Mutating a minibinder against an ACT domain protein from Bacillota

The binder covers a surface of the ACT domain protein made up of an exposed β-strand edge, the helix beside it and several surrounding loops. A strand edge offers backbone groups for hydrogen bonding, while the helix and loops present a mixture of nonpolar, polar and charged side chains.

Target sequence: MEKINFYLINASIVPDIYKKVITAKSLLASGKAKSASQAAKMADISRSAYYKYKDAIFEYHGDDSSDTATINAKLMDNAGVLSSLMNELYKAGANVLSVNQSVPIHSVADVSVTVQIAEMTATKQELLNSIKEIDGVNSVVLS

Starting binder, 65 residues: DEEVERLAEALRQGDTSFSFGGERIFLSRDRDGSITLILSSPLSSEDLQELVRLFEAVRRRLRAQ

Folding the sequences together gives this model.
């Protein structure tokens, strides 16, 4: 039987060592730490603890602690359409958290993208307008 | 190509995850055939584009069955 690979766990009950691993990963990614060893030291964990857990625990940026929006679009099932949508989100400064895509019906798939908008440089209307310009986007609604 | 098949087979059995761009990516498949991709952290533009290509390939492999 294929085991469940991961769980989602409320951060408030997560042991401190795992929170420190996440902190170390963030320090390295942001460039505040220049090496895994430095990141581990800054986060007050051993280097061995960091390597043991770094690929096993991840921060989930759901919609409960940040500004998020959901983009619902009907996309033609053509190569490049979803990629173009993601590129417009990236250019606007919207960070993609998740993508759901349905089975196409008559070559059109429903796509739902959840994004963080706190750092977004474009307005929601500007983003919608740019998405509507993509070849293969039949419709888009932001909620 | 072997990665696409492996992920497609894992999704037929249930939810799965894999490493990409130094981050953990989660995939799940619903009963209606819809596919969800969840990112643990933001990716660079280049990595995001490659991930989307992988996602599309896996989705198409699932439909071919």
């Amino acid at each position: 039987m294929e085991k469940i690979n991961f769980y989602l766990i409320n951060a408030s009950i997560v042991p401190d060592i795992y929170k420190k691993v996440i902190t170390a990963k963030s320090l390295l990614a942001s460039g505040k730490a220049k090496s895994a060893s430095q990141a581990a030291k800054m986060a007050d964990i051993s280097r061995s603890a960091y390597y043991k857990y770094k690929d096993a625990i991840f921060e989930y940026h759901g919609d409960d602690s940040s500004d998020t929006a959901t983009i619902n679009a009907k996309l033609m099932d053509n190569a490049g359409v979803l990629s173009s949508l993601m590129n417009e989100l990236y250019k606007a400064g919207a960070n993609v958290l998740s993508v759901n895509q349905s089975v196409p019906i008559h070559s059109v798939a429903d796509v739902s993208v959840t994004v963080q908008i706190a750092e977004m440089t474009a307005t929601k209307q500007e983003l919608l307008n740019s998405i509507k310009e993509i070849d293969g986007v039949n419709s888009v609604v932001l909620s | 190509d072997e990665e696409v098949e492996r992920l497609a087979e894992a999704l037929r059995q249930g939810d799965t995850s894999f490493s990409f761009g130094g981050e953990r990516i989660f995939l799940s498949r619903d009963r209606d055939g819809s596919i969800t991709l969840i990112l643990s952290s933001p990716l660079s533009s280049e990595d995001l584009q490659e991930l989307v290509r992988l996602f599309e390939a896996v989705r198409r492999r699932l439909r071919a069955q």

Every complex described here is a model, and every outcome is a prediction drawn from it, not a measurement.

In the starting design, the binder's third strand runs along the target's edge strand, with binder I35, L37 and L39 making backbone hydrogen bonds to target Q101, V99 and L97, respectively. The binder's second helix lies across target L82, S83, M86 and Y90 and ends in a group of arginines near target D77. Its first two strands rest against target F6 and F58. Each variant is made from the best design so far, called the template, and compared with it. All mutations are in the binder.

1. Q49F leaves predicted binding unchanged. In the second helix, Q49 lies against target S83 and hydrogen-bonds to its backbone. Phenylalanine cannot make that bond and rests on target N87 instead, one helical turn along. One contact may simply compensate for the other, and the starting design remains the template.

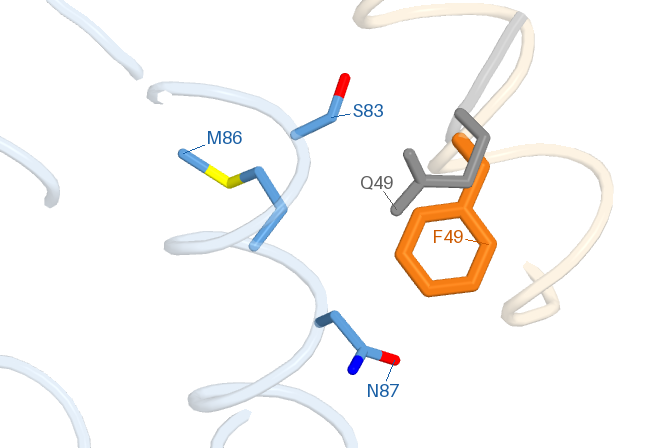
Q49F near target S83, M86 and N87, with the old side chain in gray, the new one in orange and the target's residues in blue. These views use one predicted model apiece and draw its polar contacts as dashes; the text counts only contacts that most of the models share.

2. With R63E, predicted binding is improved. Near the end of the second helix, R63 forms a salt bridge with target D77 and touches target P104. Glutamate gives up both and places a negative charge near the negative D77. This would ordinarily be unfavorable, so the contacts do not explain the gain. The variant becomes the template.

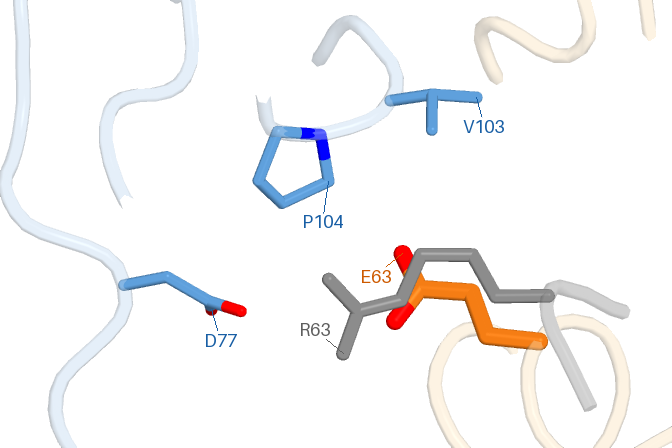
R63E with target D77, V103 and P104.

3. The variant carrying I35L and E56Q is expected to be a stronger binder. On the third strand, position 35 keeps its backbone hydrogen bond to target Q101. On the second helix, position 56 stays against target L82 and now also hydrogen-bonds to Q101. The amide of glutamine can donate a hydrogen bond, which a carboxylate cannot, so this is a plausible source of the gain, although neither mutation is tested alone. Both are carried forward.

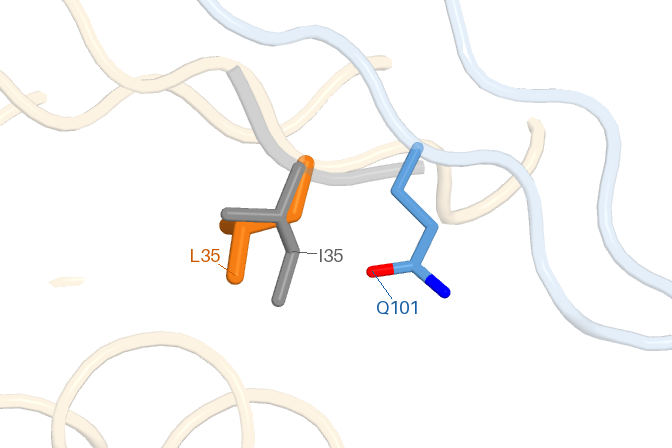
I35L beside target Q101.

4. R24S makes no appreciable difference to computed binding. From the second strand, the long arginine side chain lies against the rings of target F6 and F58, whereas serine makes no lasting contact with the target. The arginine's contacts therefore appear to be dispensable. The template keeps R24.

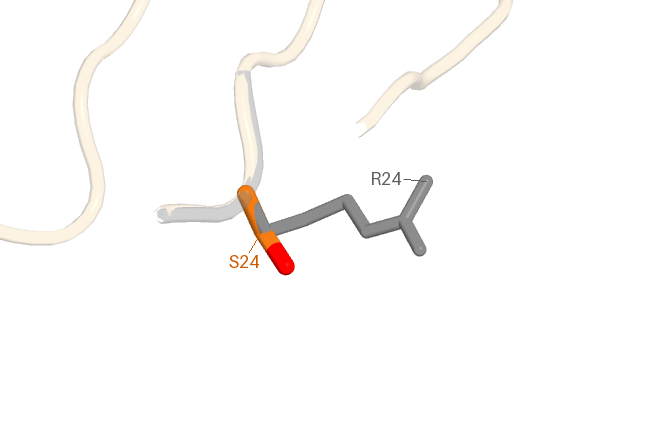
R24S, with the old binder laid onto the new pose and no target residue close enough to be drawn.

5. T36E and R59F together leave predicted binding about where it was. On the third strand, T36 hydrogen-bonds to target N100, while glutamate only rests against it. In the second helix, phenylalanine gives up the salt bridge from R59 to target D77 but spreads across target Q101, S102, V103 and P104, and binder F55 now reaches target V99. Added packing may offset the lost polar interactions. Neither mutation is kept.

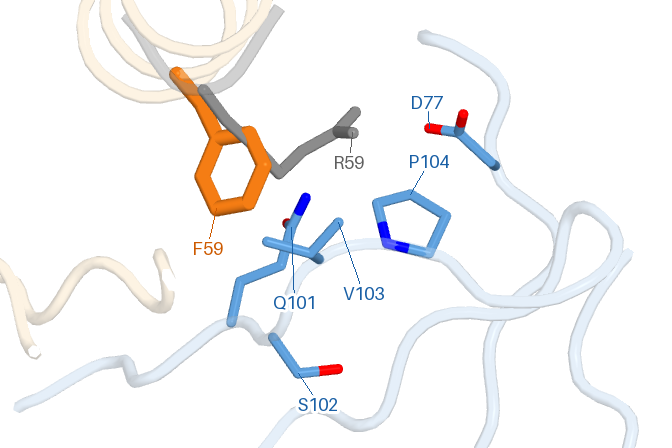
R59F with target D77 and the stretch from Q101 to P104.

6. Predicted binding is unchanged by G33N. At the start of the third strand, both glycine and asparagine only graze target V103, so the added side chain finds little to engage. A hydrogen bond appears between binder S34 and target N100 without evident benefit, and the template stays as it is.

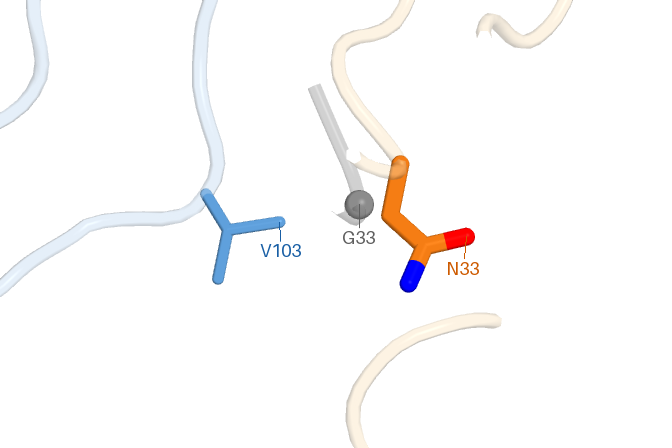
G33N near target V103.

7. L37Q sends computed binding sharply down. L37 sits in the middle of the third strand, where its backbone hydrogen-bonds to target V99 and its side chain packs against the same residue. Glutamine preserves the backbone bond but loses the packing, and a new contact from binder F55 to V99 does not make up for it. The likely cost is that of placing a polar amide in a nonpolar site, where it sheds water without finding good partners. L37 is retained.

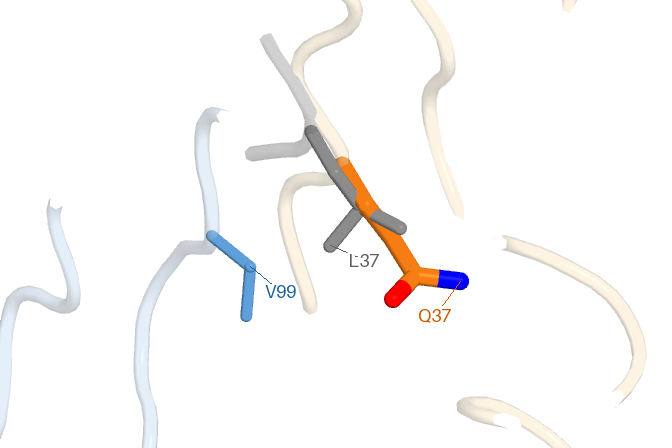
L37Q beside target V99.

8. When L37Q is combined with I38F, predicted binding is much weaker than the template's. Here Q37 keeps both the backbone bond and side-chain contact with target V99, while its strand neighbor at position 38 trades target Y60 for S98. Since L37Q alone produces a large loss, it probably accounts for this one, and the effect of I38F cannot be separated. Touching V99 is apparently not enough when the side chain is polar. The variant is set aside.

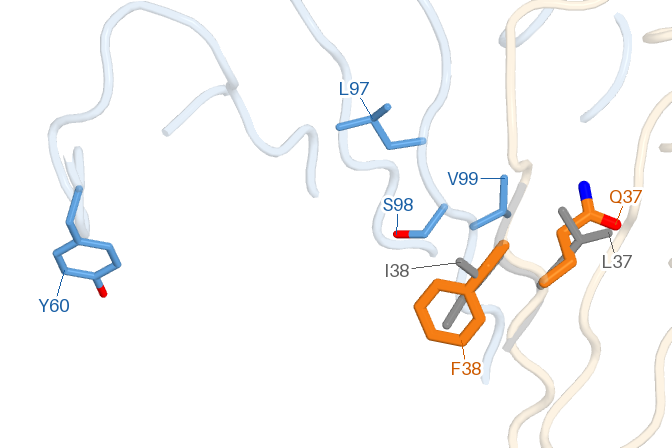
L37Q and I38F with target Y60, L97, S98 and V99.

9. The pair F26L and L35F is expected neither to help nor to hurt. On the second strand, leucine still reaches target F6 as phenylalanine did. Position 35 keeps its bond to target Q101, which runs through the backbone and requires no particular side chain. At least in combination, both positions seem to accept a nonpolar residue of another size. The template keeps F26 and L35.

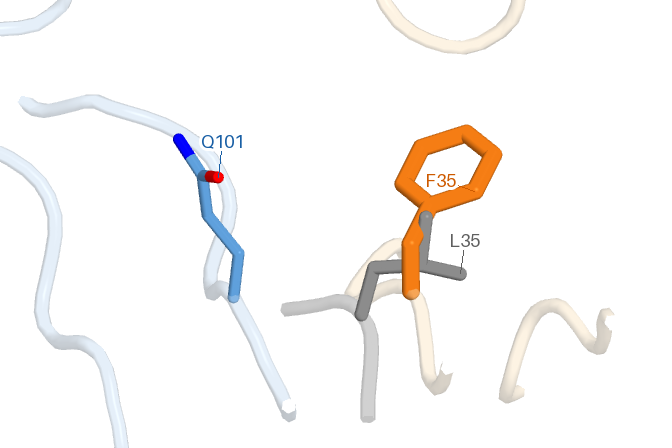
L35F beside target Q101.

10. Computed binding holds steady with D30E. On the second strand, D30 has no persistent contact with the target, and the slightly longer glutamate just brushes target N100. The hydrogen bond from binder S34 to N100 appears as it did in variant 6, again without a gain. The mutation is not adopted.

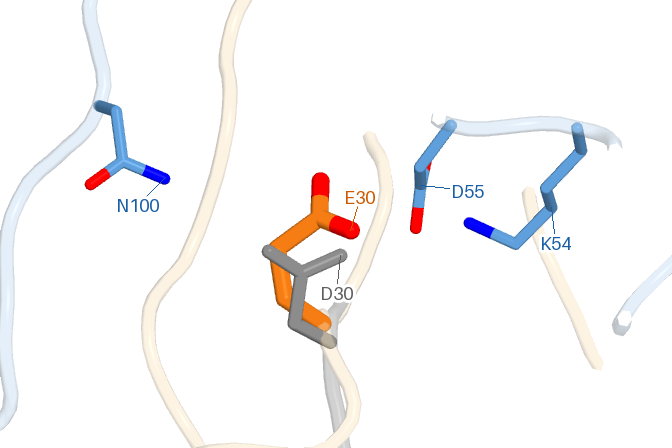
D30E with target K54, D55 and N100, the old binder laid onto the new pose.

11. With L37W and I38D, predicted binding is reduced. Tryptophan maintains the backbone bond and packing with target V99, and aspartate exchanges the contact with target Y60 for a hydrogen bond to target S98. The effects spread further: binder L39 gains contact with target V96 and binder Q49 a hydrogen bond to target S83, but binder R24, F26 and F55 lose their packing on target F58, F6 and L82, respectively. A bulky ring, a new charge or both may shift how the binder sits. Neither mutation is kept.

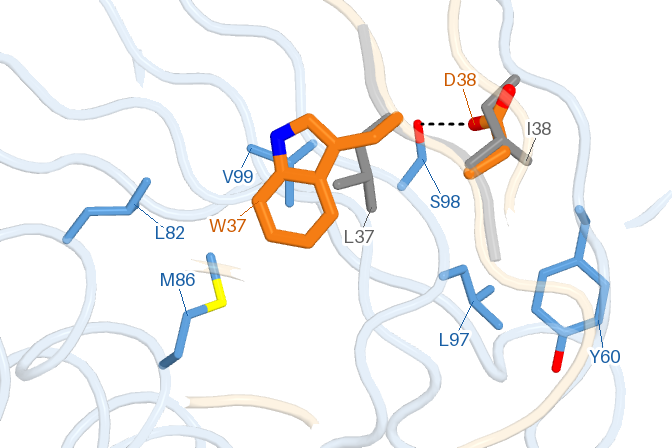
L37W and I38D among target Y60, L82, M86, L97, S98 and V99.

12. D32V with Q56L is expected to give a weaker binder. Loop position 32 only skims target V103 with either side chain. Leucine at 56 still lies against target L82 but cannot hydrogen-bond to target Q101, and predicted binding falls even though binder E63 is no longer close to target D77. Together with variant 3, this suggests that the glutamine's hydrogen bond matters, though both comparisons include a second mutation. The template is unaltered.

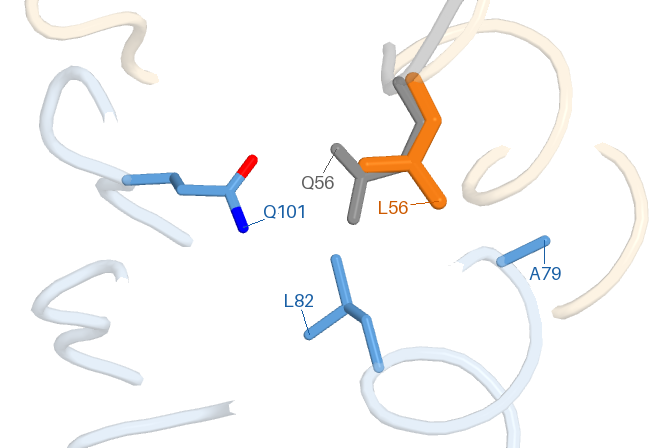
Q56L with target A79, L82 and Q101.

13. Computed binding goes down with S40K and F55I. Loop residue S40 makes only glancing contact with target E59, Y60 and H61, and lysine only with E59. The clearer change is in the second helix, where the ring of F55 rests on target L82 and Q101 and the shorter isoleucine has no stable contact. Binder Q49 also loses its bond to the backbone of target S83. New packing by binder L39 on target V96, and by binder E63 on target V103 as it leaves D77, does not compensate. Loss of the ring is the likelier cause, but it is not isolated, and both mutations are dropped.

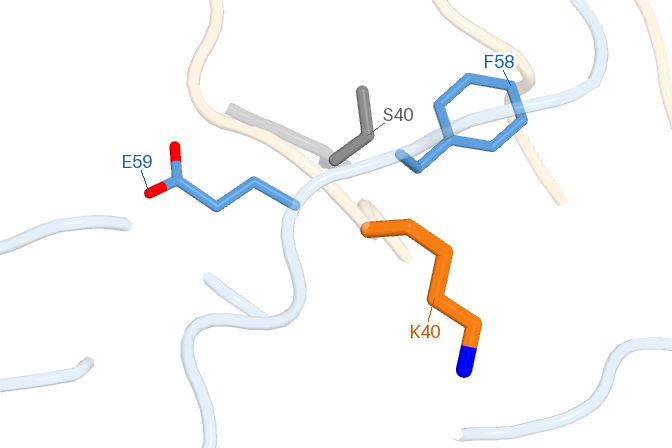
S40K near target F58 and E59.

14. S45N and R60Q leave predicted binding unchanged. Early in the second helix, asparagine keeps the contact with target Y90 and adds a hydrogen bond to target N87. Toward the other end, glutamine gives up the salt bridge between R60 and target D77. The two effects may cancel, or both may be small. The template keeps S45 and R60.

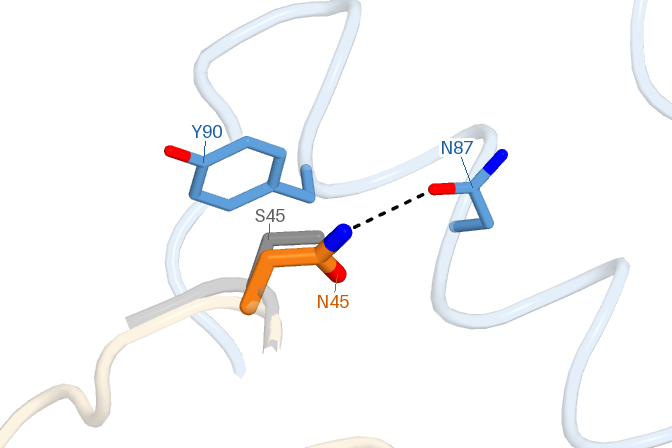
S45N with target N87 and Y90.

15. The S40L variant is expected to bind about as well as the template. Leucine replaces the serine's faint contacts with packing against target F58. A nonpolar side chain suits an aromatic neighbor, but this contact between loops appears to add little, and it is not carried forward.

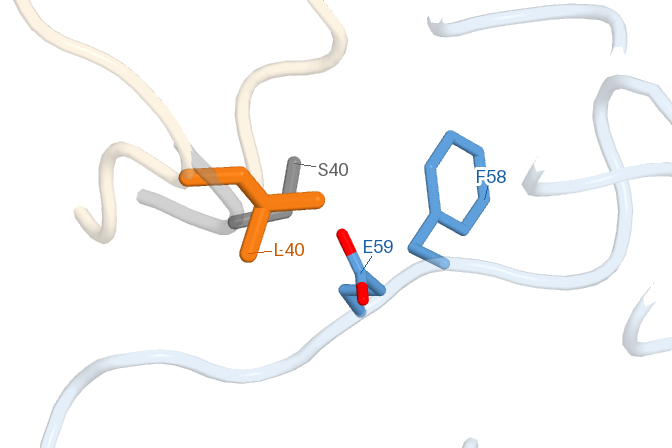
S40L near target F58 and E59.

16. L37I and R60G together are expected to hurt binding. Isoleucine keeps the backbone bond to target V99 but loses the side-chain packing, perhaps because it branches closer to the backbone than leucine does. Glycine removes the salt bridge to target D77 and is also a poor helix former, while binder Q49 gains a hydrogen bond to target S83. Variant 14 loses the same salt bridge at no net cost, which points toward the fit at 37 or the flexibility of glycine, without distinguishing between them. The template stands.

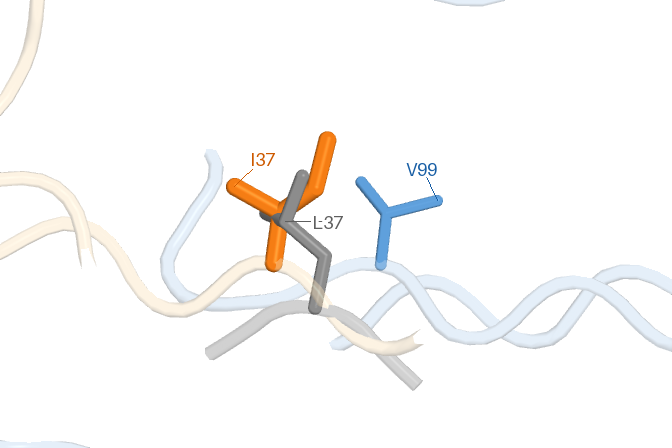
L37I beside target V99.

17. P42Q has no clear effect on computed binding. In the loop before the second helix, proline and glutamine both lie against target N95, so the contact does not seem to depend on the rigid proline ring. P42 stays.

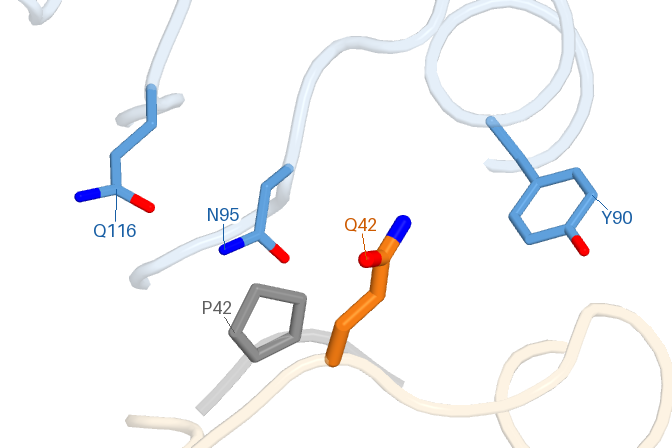
P42Q with target Y90, N95 and Q116.

18. With R59H and E63L, computed binding goes up. Histidine gives up the arginine's salt bridge to target D77 and its contact with target P104, but stays against target Q101 and forms a hydrogen bond to it. Leucine at 63 removes a negative charge near D77 and packs against the nonpolar target V103, while binder F55 gains contact with target V99. Relief of repulsion, new packing and the hydrogen bond could all contribute, and neither mutation can be credited alone. This variant becomes the template.

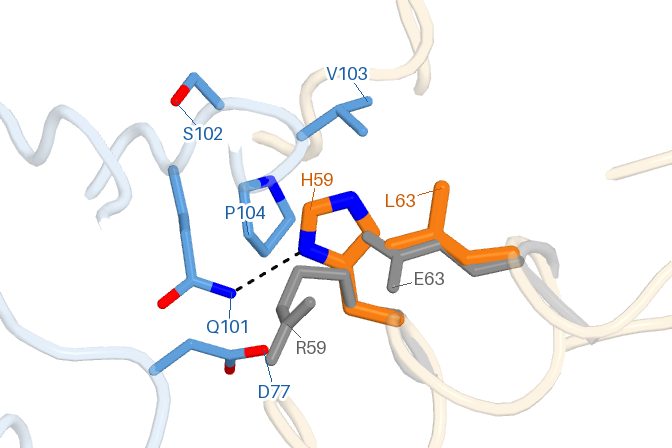
R59H and E63L with target D77 and the stretch from Q101 to P104.

19. D30E and Q49M leave predicted binding level with the new template. Position 30 only grazes target N100 with either acid, and the bond from binder S34 to N100 returns. Methionine at 49 loses the hydrogen bond to the backbone of target S83 but lies against both S83 and N87. As in variant 1, packing seems able to stand in for that bond. Neither mutation is kept.

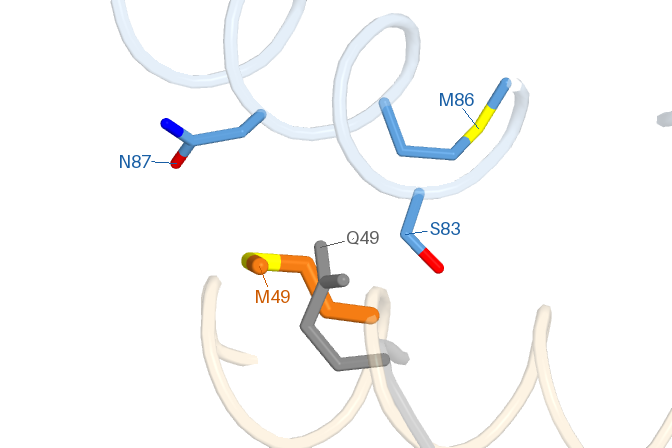
Q49M with target S83, M86 and N87.

The best design is variant 18, which differs from the start by I35L, E56Q, R59H and R63L. Its predicted binding is much stronger than that of the starting design, and its interface is modeled with confidence.

Final binder: DEEVERLAEALRQGDTSFSFGGERIFLSRDRDGSLTLILSSPLSSEDLQELVRLFQAVHRRLLAQ

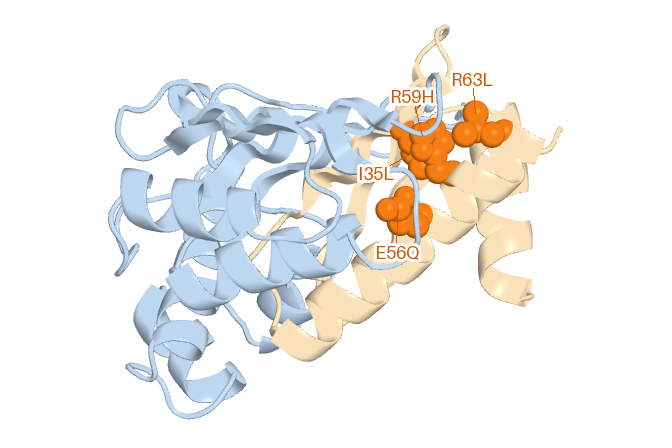
The whole final complex, with the target in pale blue, the binder in pale orange and the side chains that differ from the start as orange spheres.

Against this target, the predictions favor a binder that pairs a strand with target L97, V99 and Q101 through the backbone of positions 39, 37 and 35. The clearest side-chain preference is for leucine at 37, packed against V99. Glutamine there is strongly disfavored, and the variants containing tryptophan or isoleucine also lose predicted binding, though each carries a second mutation.

Along the binder's second helix, the favored design covers target M86, L82 and V99 with nonpolar L48, V52 and F55. The first two are never varied, while the ring at 55 appears worth keeping. Further along, the predictions favor side chains that can hydrogen-bond to target Q101, namely glutamine at 56 and histidine at 59, together with leucine at 63 against target V103. These preferences all come from paired mutations. Individual salt bridges to target D77 seem replaceable, and binder positions 24, 26, 30, 33, 42, 45 and 49 tolerate the substitutions tried without a predicted gain. The changes to avoid are a polar residue at 37 above all and, less certainly, a bulkier or β-branched residue there, a smaller side chain at 55 and a purely nonpolar one at 56.